# Editing a minibinder against a Dyadobacter plasmid stabilization protein

The target was a plasmid stabilization system protein from Dyadobacter, or possibly one domain of it.

Target sequence: MVNKHYQILWDTVALVQFKEIFVYIRKDSYQNALKVKNRIVKCVDNLKSEPRRYKPDQFRLDGDKAFRSFEVYNIRITYFIDDANLKVNIIRVWSTKQEPLTY

The site was mostly helical. It offered the hydrophobic side chains of W10, L15, F18, F22, V23 and L34, along with the positive charges of K19, R26 and K37. The binder was a helical protein of 75 residues.

Starting binder: GSKEEFKKAVKEMIEEFKEIDKNPGEYALEEIEFIYEMYSEMKKSIPDDDGDREEYLKILKKILELLKKKIKELQ

Modelled complex:
């Protein structure tokens, strides 16, 4: 059985957002911040072999199905599948308590 | 755009490292390990066409070395 392996790349914006969410949760509960961080990291790591596990992102204006998203707790992770280069780009990590931003 | 966002992130990273260094009892090993991994990902994300690329590499490499030393001290 042959599985394609994708490299995970993080946009700088996504890294900043991920850190900001961690810091925000840590102010209330260090253990919850770790739990959220570990869950996000695990879900992202699974994209190396299953880039299409999650549905296309409904907030992408052009409807490009290479843009995908999933939610961990109240946090939406948006990513882009670049099949030509076998890469998954993590684009955004943002709270679903804000109004959805289109892009 | 992305150059300005990266520059801001580097400045925030420098301030975060200073807080970790000055407040060692407030950061658990797993948190410092997470921060190390995030900074490692930032090093991979330096814009190729940024004239400050060599400066950012120097800063990130030095901070990563210091974080790794602190991780060893906490193990």
């Amino acid at each position: 059985m042959v599985n394609k392996h994708y490299q995970i790349l993080w946009d700088t914006v996504a890294l900043v957002q991920f850190k900001e969410i961690f810091v925000y949760i840590r102010k209330d509960s260090y253990q919850n911040a770790l739990k959220v961080k570990n869950r996000i990291v695990k879900c992202v790591d699974n994209l190396k072999s299953e880039p299409r596990r999650y549905k296309p992102d409904q907030f992408r204006l052009d409807g490009d199905k290479a843009f995908r998203s999933f939610e961990v707790y109240n946090i939406r992770i948006t990513y882009f599948i670049d099949d030509a280069n076998l890469k998954v780009n993590i684009i955004r990590v943002w709270s679903t308590k804000q109004e959805p931003l289109t892009y | 755009g992305s150059k300005e966002e990266f520059k801001k992130a580097v400045k925030e990273m420098i301030e975060e490292f200073k807080e970790i260094d000055k407040n060692p009892g407030e950061y658990a090993l797993e948190e410092i390990e997470f921060i190390y991994e995030m900074y490692s990902e930032m090093k991979k994300s330096i814009p190729d066409d940024d004239g400050d690329r060599e400066e950012y590499l120097k800063i990130l490499k030095k901070i990563l070395e210091l974080l790794k030393k602190k991780i060893k001290e906490l193990q």

Its second helix supplied most of the contacts, through E30, E31, F34, M38, E41 and S45, with help from the first helix and the loop between them. Each candidate was made from the best design so far, called the parent. All structures and binding effects here came from computed models of the complex, and none was measured.

1. The first candidate was F6L/E30M. Binder F6, in the first helix, rested on target T12, while E30 touched target L34, formed a salt bridge with K37 and hydrogen-bonded to N38. Predicted binding was diminished by the pair, and the model could not place the binder reliably. Methionine cannot replace a glutamate's charge pairing, which may explain the loss, although the smaller side chain at position 6 could also have contributed.

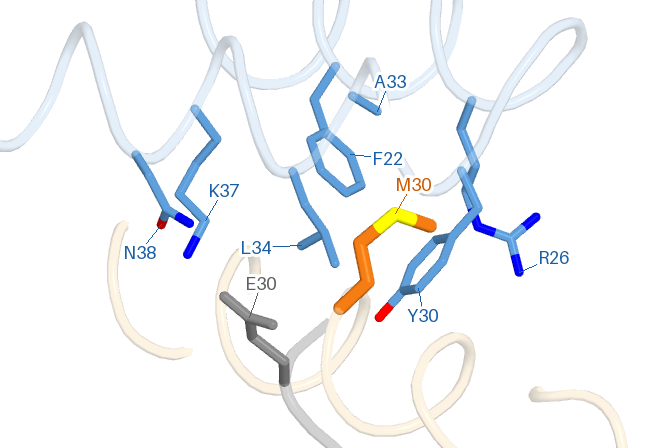
E30M laid onto the parent's pose, with the old side chain gray, the new one orange, and target residues including L34, K37 and N38 blue. These views use one predicted model apiece and draw its polar contacts as dashes; the text goes by what most predictions agree on, which may be fewer bonds.

2. F34D/M42E put two acids into the second helix. F34 had nestled against target F18, F22 and K37, and M42 had grazed target L15. The variant showed reduced binding in the prediction, with no dependable docking arrangement. Pressing a charge against a hydrophobic surface costs it its surrounding water, a plausible problem at both positions.

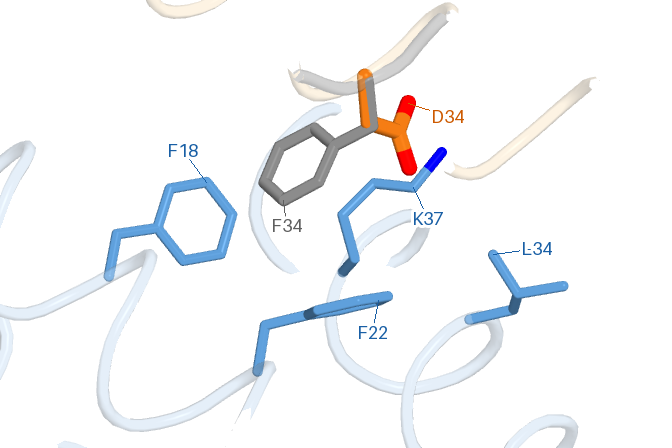
F34D overlaid on the parent's pose, beside target F18, F22, L34 and K37.

3. F34D/S45N replaced the same aromatic ring along with S45, which hydrogen-bonded to the backbone of target W10. With these edits, modelled binding went down, and the binder's position became uncertain. The edit shared with the previous candidate cast suspicion on F34D, though asparagine may also have fitted poorly in the serine's place.

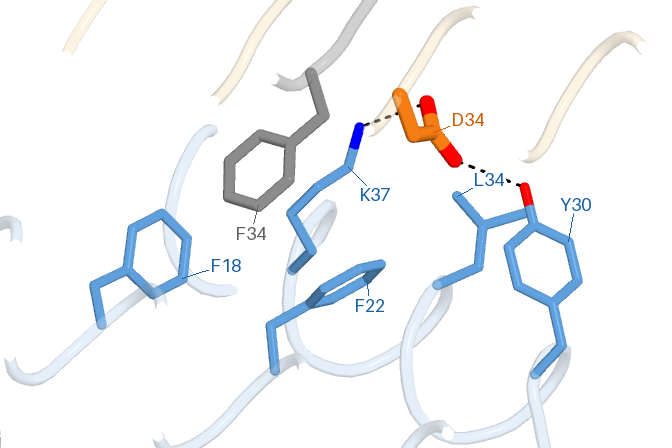
F34D with target F18, F22, Y30, L34 and K37.

4. E26D/E30Q shortened a loop residue that had a backbone hydrogen bond with target R26, and neutralized the glutamate facing target L34, K37 and N38. Following these edits, the binder was expected to bind less tightly. No trustworthy contacts emerged. Glutamine keeps glutamate's size and can still hydrogen-bond, so the missing charge was one possible cause, and a disturbed loop was another.

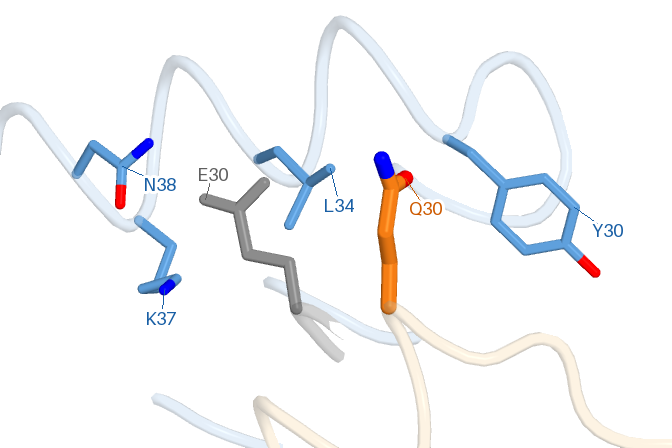
E30Q near target Y30, L34, K37 and N38.

5. F34L/M38W redistributed hydrophobic bulk along the second helix, where F34 met target F18, F22 and K37, and M38 lay against target L15 and K19. Computed binding was weakened by the change, and no convincing complex formed. Hydrophobic character alone was apparently insufficient: leucine may have covered too little of the aromatic patch, or tryptophan may have been too large.

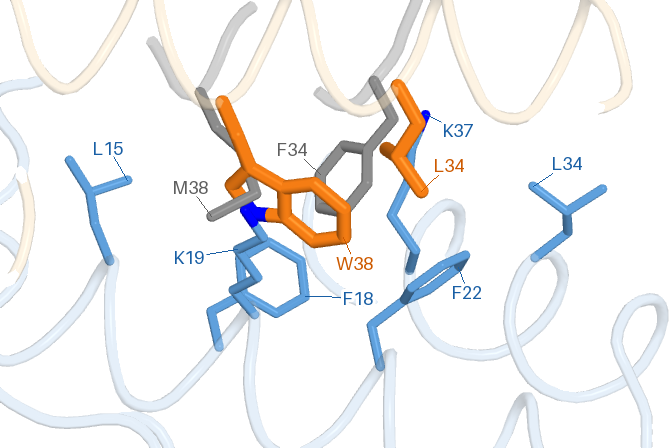
F34L and M38W among target L15, F18, K19 and F22.

6. Y39F/M42L made two conservative changes in the second helix. Y39 had no lasting contact with the target, and M42 only brushed target L15. This variant showed improved predicted binding and became the parent. L42 packed against target L15, while F39 stayed out of the interface. Binder M13 also settled onto target K19, which lost its salt bridge to binder E16. The branched leucine probably fitted its hydrophobic neighbor better, but an indirect effect of Y39F could not be excluded.

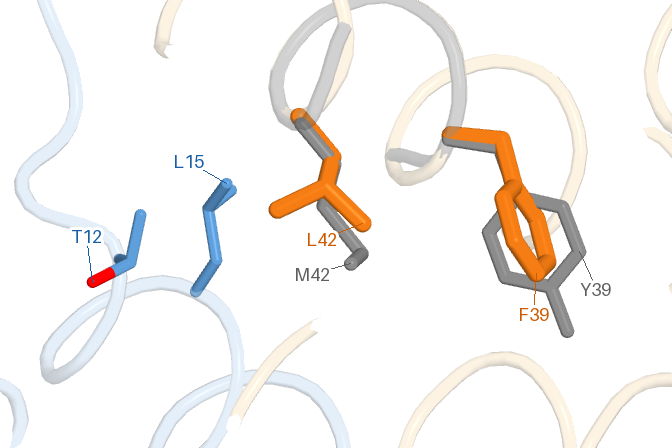
M42L and Y39F, shown with target T12 and L15.

7. F34E/S45E placed glutamates where the binder had met target F18, F22 and K37 and the backbone of target W10. When both were introduced, predicted binding fell sharply, leaving no reliable pose. Any attraction to target K37 presumably failed to repay the loss of aromatic packing, and glutamate also lacks the serine hydroxyl that can donate a hydrogen bond.

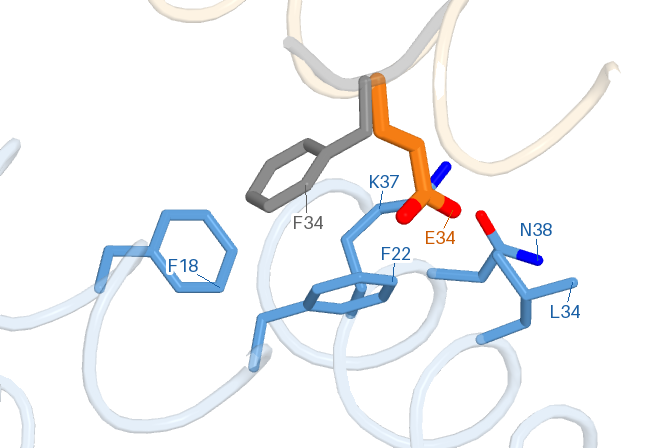
F34E laid onto the parent's pose near target F18, F22 and K37.

8. E5S/Y27E removed a first-helix acid close to the like-charged target D11, and replaced a loop tyrosine that skimmed target R26. After these edits, the binder was predicted to hold the target less tightly. S5 lightly touched target T12 and V16, and E27 lay against target Y30 and hydrogen-bonded to Q31. However, binder F6, M13 and E26 lost their respective contacts with target T12, K19 and R26. Those losses may have outweighed the local gains.

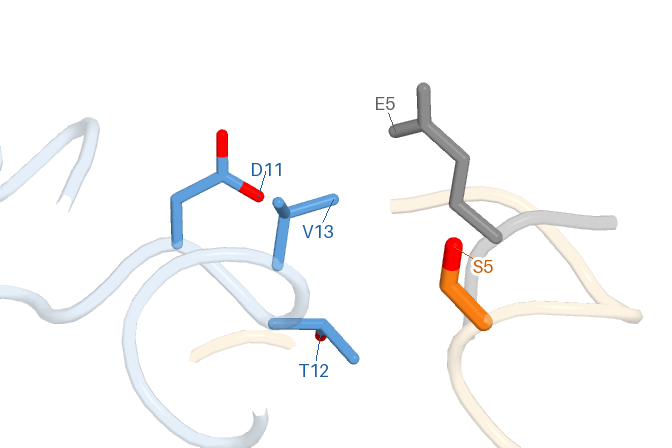
E5S beside target D11, T12 and V13.

9. G1S/E16M changed the binder's first residue, which had no stable target contact, and a first-helix glutamate that leaned on target K19. Predicted binding was greatly enhanced by the pair, which was carried forward into the parent. S1 remained uninvolved, and M16 still lay against target K19. The contacts alone did not explain so large a gain. With the salt bridge already gone, methionine may have suited the lysine's hydrocarbon stem better, although neither edit was tested alone.

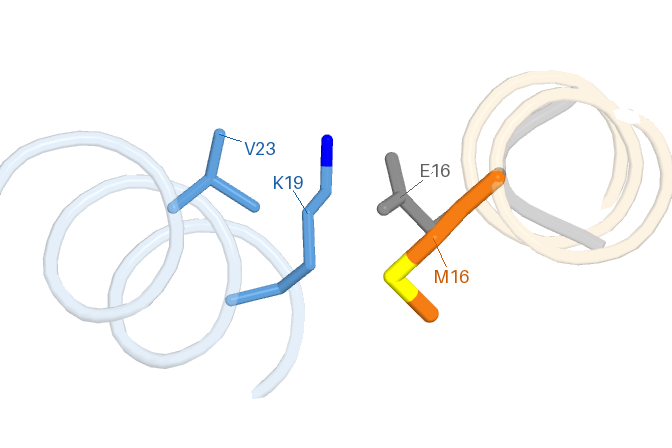
E16M with target K19 and V23.

10. E31L/M38I altered two second-helix residues. E31 had a salt bridge with target R26 and also touched F22, Y30 and L34, while binder M38 rested on target K19. The variant showed much weaker modelled binding. The binder shifted, leaving L31 just within reach of target V23 and I38 on target L15. New contacts appeared elsewhere, but binder M13 left target K19, and E26 moved its backbone hydrogen bond from target R26 to Y30. The salt bridge may have held the binder in register, and isoleucine's early branch may have been awkward in the helix.

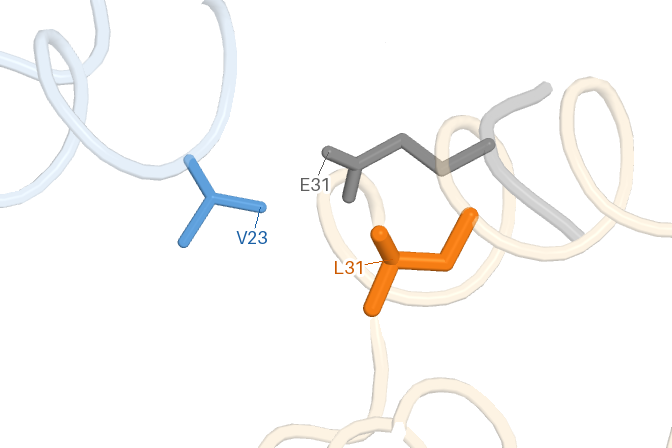
E31L and target V23, with the parent laid onto the new pose.

11. E26K/F34D reversed the charge of the loop residue that had a backbone hydrogen bond with target R26, and removed the ring facing target F18, F22 and K37. With this pair, computed binding went down steeply, and the binder found no well-defined position. Aspartate again seemed a poor match for the aromatic patch, and a lysine near the target's arginine could have added repulsion.

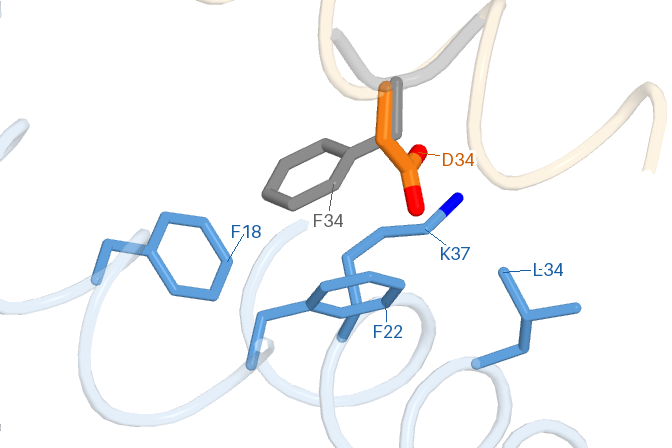
F34D superimposed on the parent's pose, with target F18, F22, L34 and K37.

12. D21L/L74Q edited the first and third helices at positions with no consistent target contact. Following these edits, the binder was expected to bind far less tightly, and its placement was unresolved. Direct contacts offered no explanation. Exchanging polar and hydrophobic residues might have disturbed the binder's own fold.

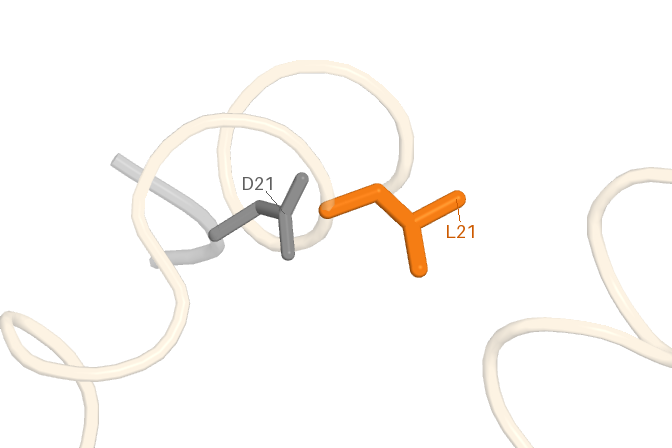
D21L laid onto the parent's pose, with no target residue close enough to draw.

13. E5R/E30P came next. In this parent, E5 grazed target T12 and V13, and E30 lay against target L34. Modelled binding was strongly diminished by the edits. R5 and P30 kept those same contacts, and the only reported loss was between binder E31 and target L34, a small change for so large a drop. Proline lacks a backbone amide hydrogen and may have distorted the early part of the second helix, though the arginine could share the blame.

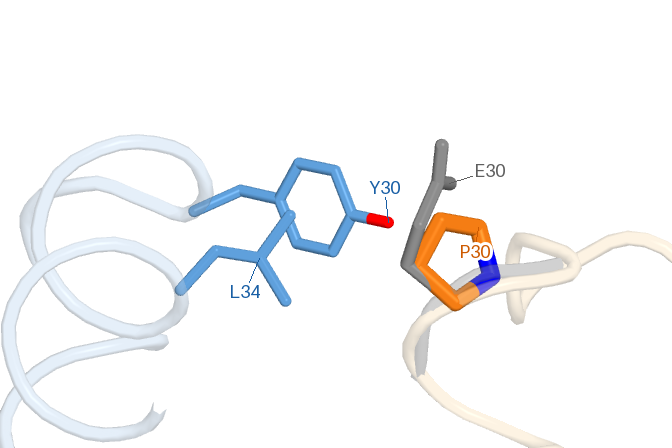
E30P next to target Y30 and L34.

14. E12L/E31F removed a first-helix acid near the like-charged target E20, together with the glutamate that paired with target R26 and touched F22, Y30 and L34. The variant showed greatly reduced predicted binding and no credible pose. As in candidate 10, a hydrophobic residue at position 31 accompanied a large loss, suggesting that the salt bridge mattered even in such nonpolar surroundings.

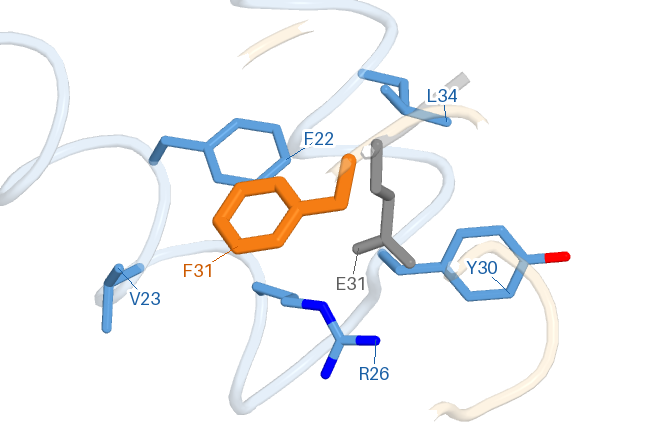
E31F overlaid on the parent's pose among target F22, V23, R26, Y30 and L34.

15. E5K/Y27D reversed the charge beside target T12 and V13, and replaced the loop tyrosine, which in this parent rested on target R26. When these edits were made, computed binding dropped a long way. The model was too uncertain to reveal new contacts. Aspartate may have been too short to replace the tyrosine's packing, or a positive charge at position 5, also present in candidate 13, may have been unfavorable.

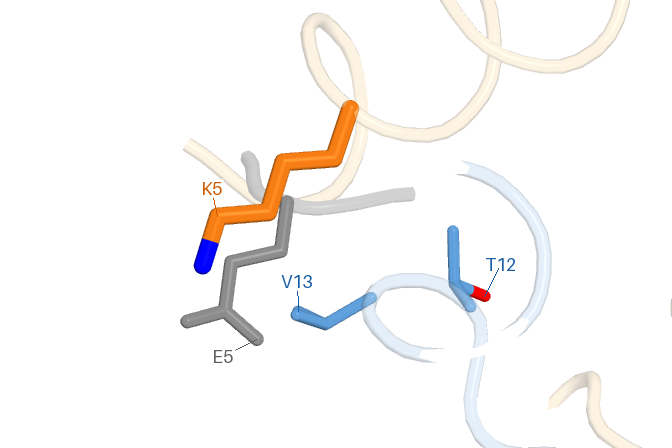
E5K beside target T12 and V13.

16. Y27E/I46M replaced that same tyrosine on target R26, plus a loop isoleucine with no persistent target contact. Following the edits, the binder was predicted to bind much more tightly, and it became the parent. E27 lay against target L34, while M46 stayed off the interface. Along the first helix, M13 gained target L15, M16 gained target V23, and I20 reached target R26. Binder E26 lost its backbone bond with that arginine, and E31 left target Y30. Removing the tyrosine may have let the first helix close in. Yet Y27E had also been part of the weaker candidate 8, so any benefit probably depended on its companions, such as M16 or M46.

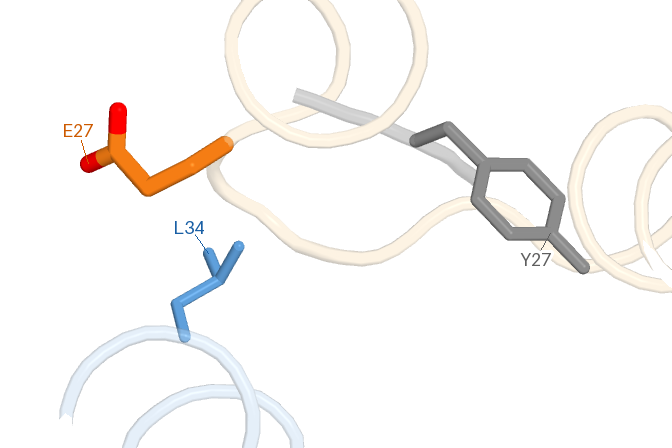
Y27E and target L34, with the parent laid onto the new pose.

17. E30M/E41F made two second-helix acids hydrophobic. E30 touched target L34 and once again had its salt bridge to K37 and hydrogen bond to N38, while binder E41 lay across target W10 and L15. Predicted binding was severely diminished by the pair. M30 packed against target Y30 and L34 without the polar bonds, and F41 added target V41 to its neighbors. Despite some new packing elsewhere, binder I20 and N23 both let go of target R26. Extra hydrophobic contact apparently could not compensate for these losses.

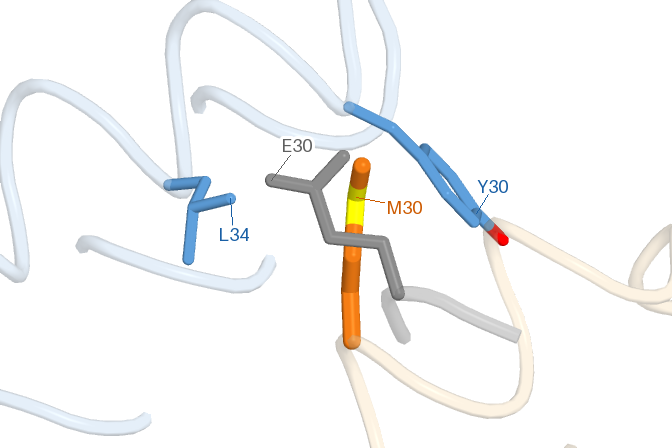
E30M near target Y30 and L34, with the parent overlaid on the new pose.

18. M13G/E30P removed the methionine lying on target L15 and K19, and the glutamate engaging target L34, K37 and N38. This variant showed far poorer computed binding, with no settled arrangement on the target. Both glycine and proline can destabilize helices, so damage to the fold may have compounded the loss of side-chain contacts.

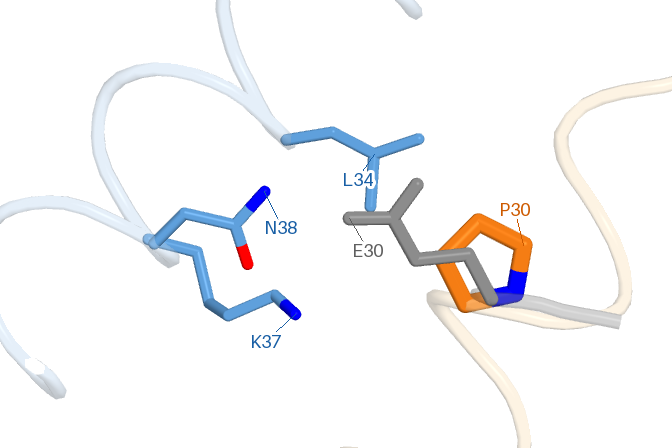
E30P laid onto the parent's pose beside target L34, K37 and N38.

19. F34I/L42F took the ring away from target F18, F22 and K37, and introduced one where leucine met target L15. With this exchange, modelled binding went down heavily, and the binder could not be placed with confidence. Shape was the likely issue: isoleucine lacks a broad aromatic face, and phenylalanine may have crowded position 42.

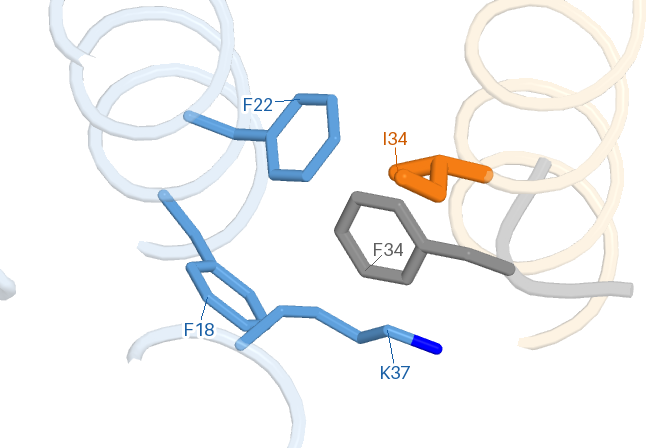
F34I with target F18, F22 and K37.

The best design overall was candidate 16, which carried G1S/E16M/Y27E/Y39F/M42L/I46M. It was predicted to bind far better than the starting binder, and its interface was modelled with confidence.

Final binder: SSKEEFKKAVKEMIEMFKEIDKNPGEEALEEIEFIYEMFSELKKSMPDDDGDREEYLKILKKILELLKKKIKELQ

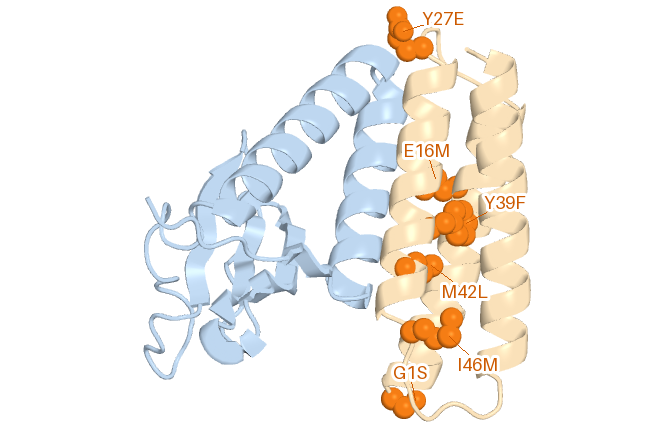
The final complex, with the target pale blue, the binder pale orange, and side chains that differ from the start as orange spheres.

Against this target, the predictions favored a closely fitted hydrophobic center. Binder F34 covered target F18, F22 and K37, and every candidate that replaced it fared worse, although each carried another edit too. Binder M38, L42 and the stem of E41 gathered around target L15. On the first helix, the favored residues were nonpolar ones, M13, M16 and I20, which together covered target L15, V23 and the long side chains of K19 and R26.

Around that center, the models preferred glutamates at binder positions 30 and 31, paired with target K37 and R26 respectively. In the final loop, N23 had a backbone hydrogen bond with target R26, E26 bonded to target Q31, and E27 rested on target L34. At the far end of the second helix, the small polar S45 bonded to target T12.

With the caution that all edits came in pairs, the predictions argued against acidic or aliphatic replacements for F34, uncharged replacements for E30 or E31, bulky rings at positions 38, 41 and 42, a positive charge at position 5, and glycine or proline in the contacting helices. They favored keeping the aromatic anchor and its neighboring salt bridges while extending modest hydrophobic packing around them.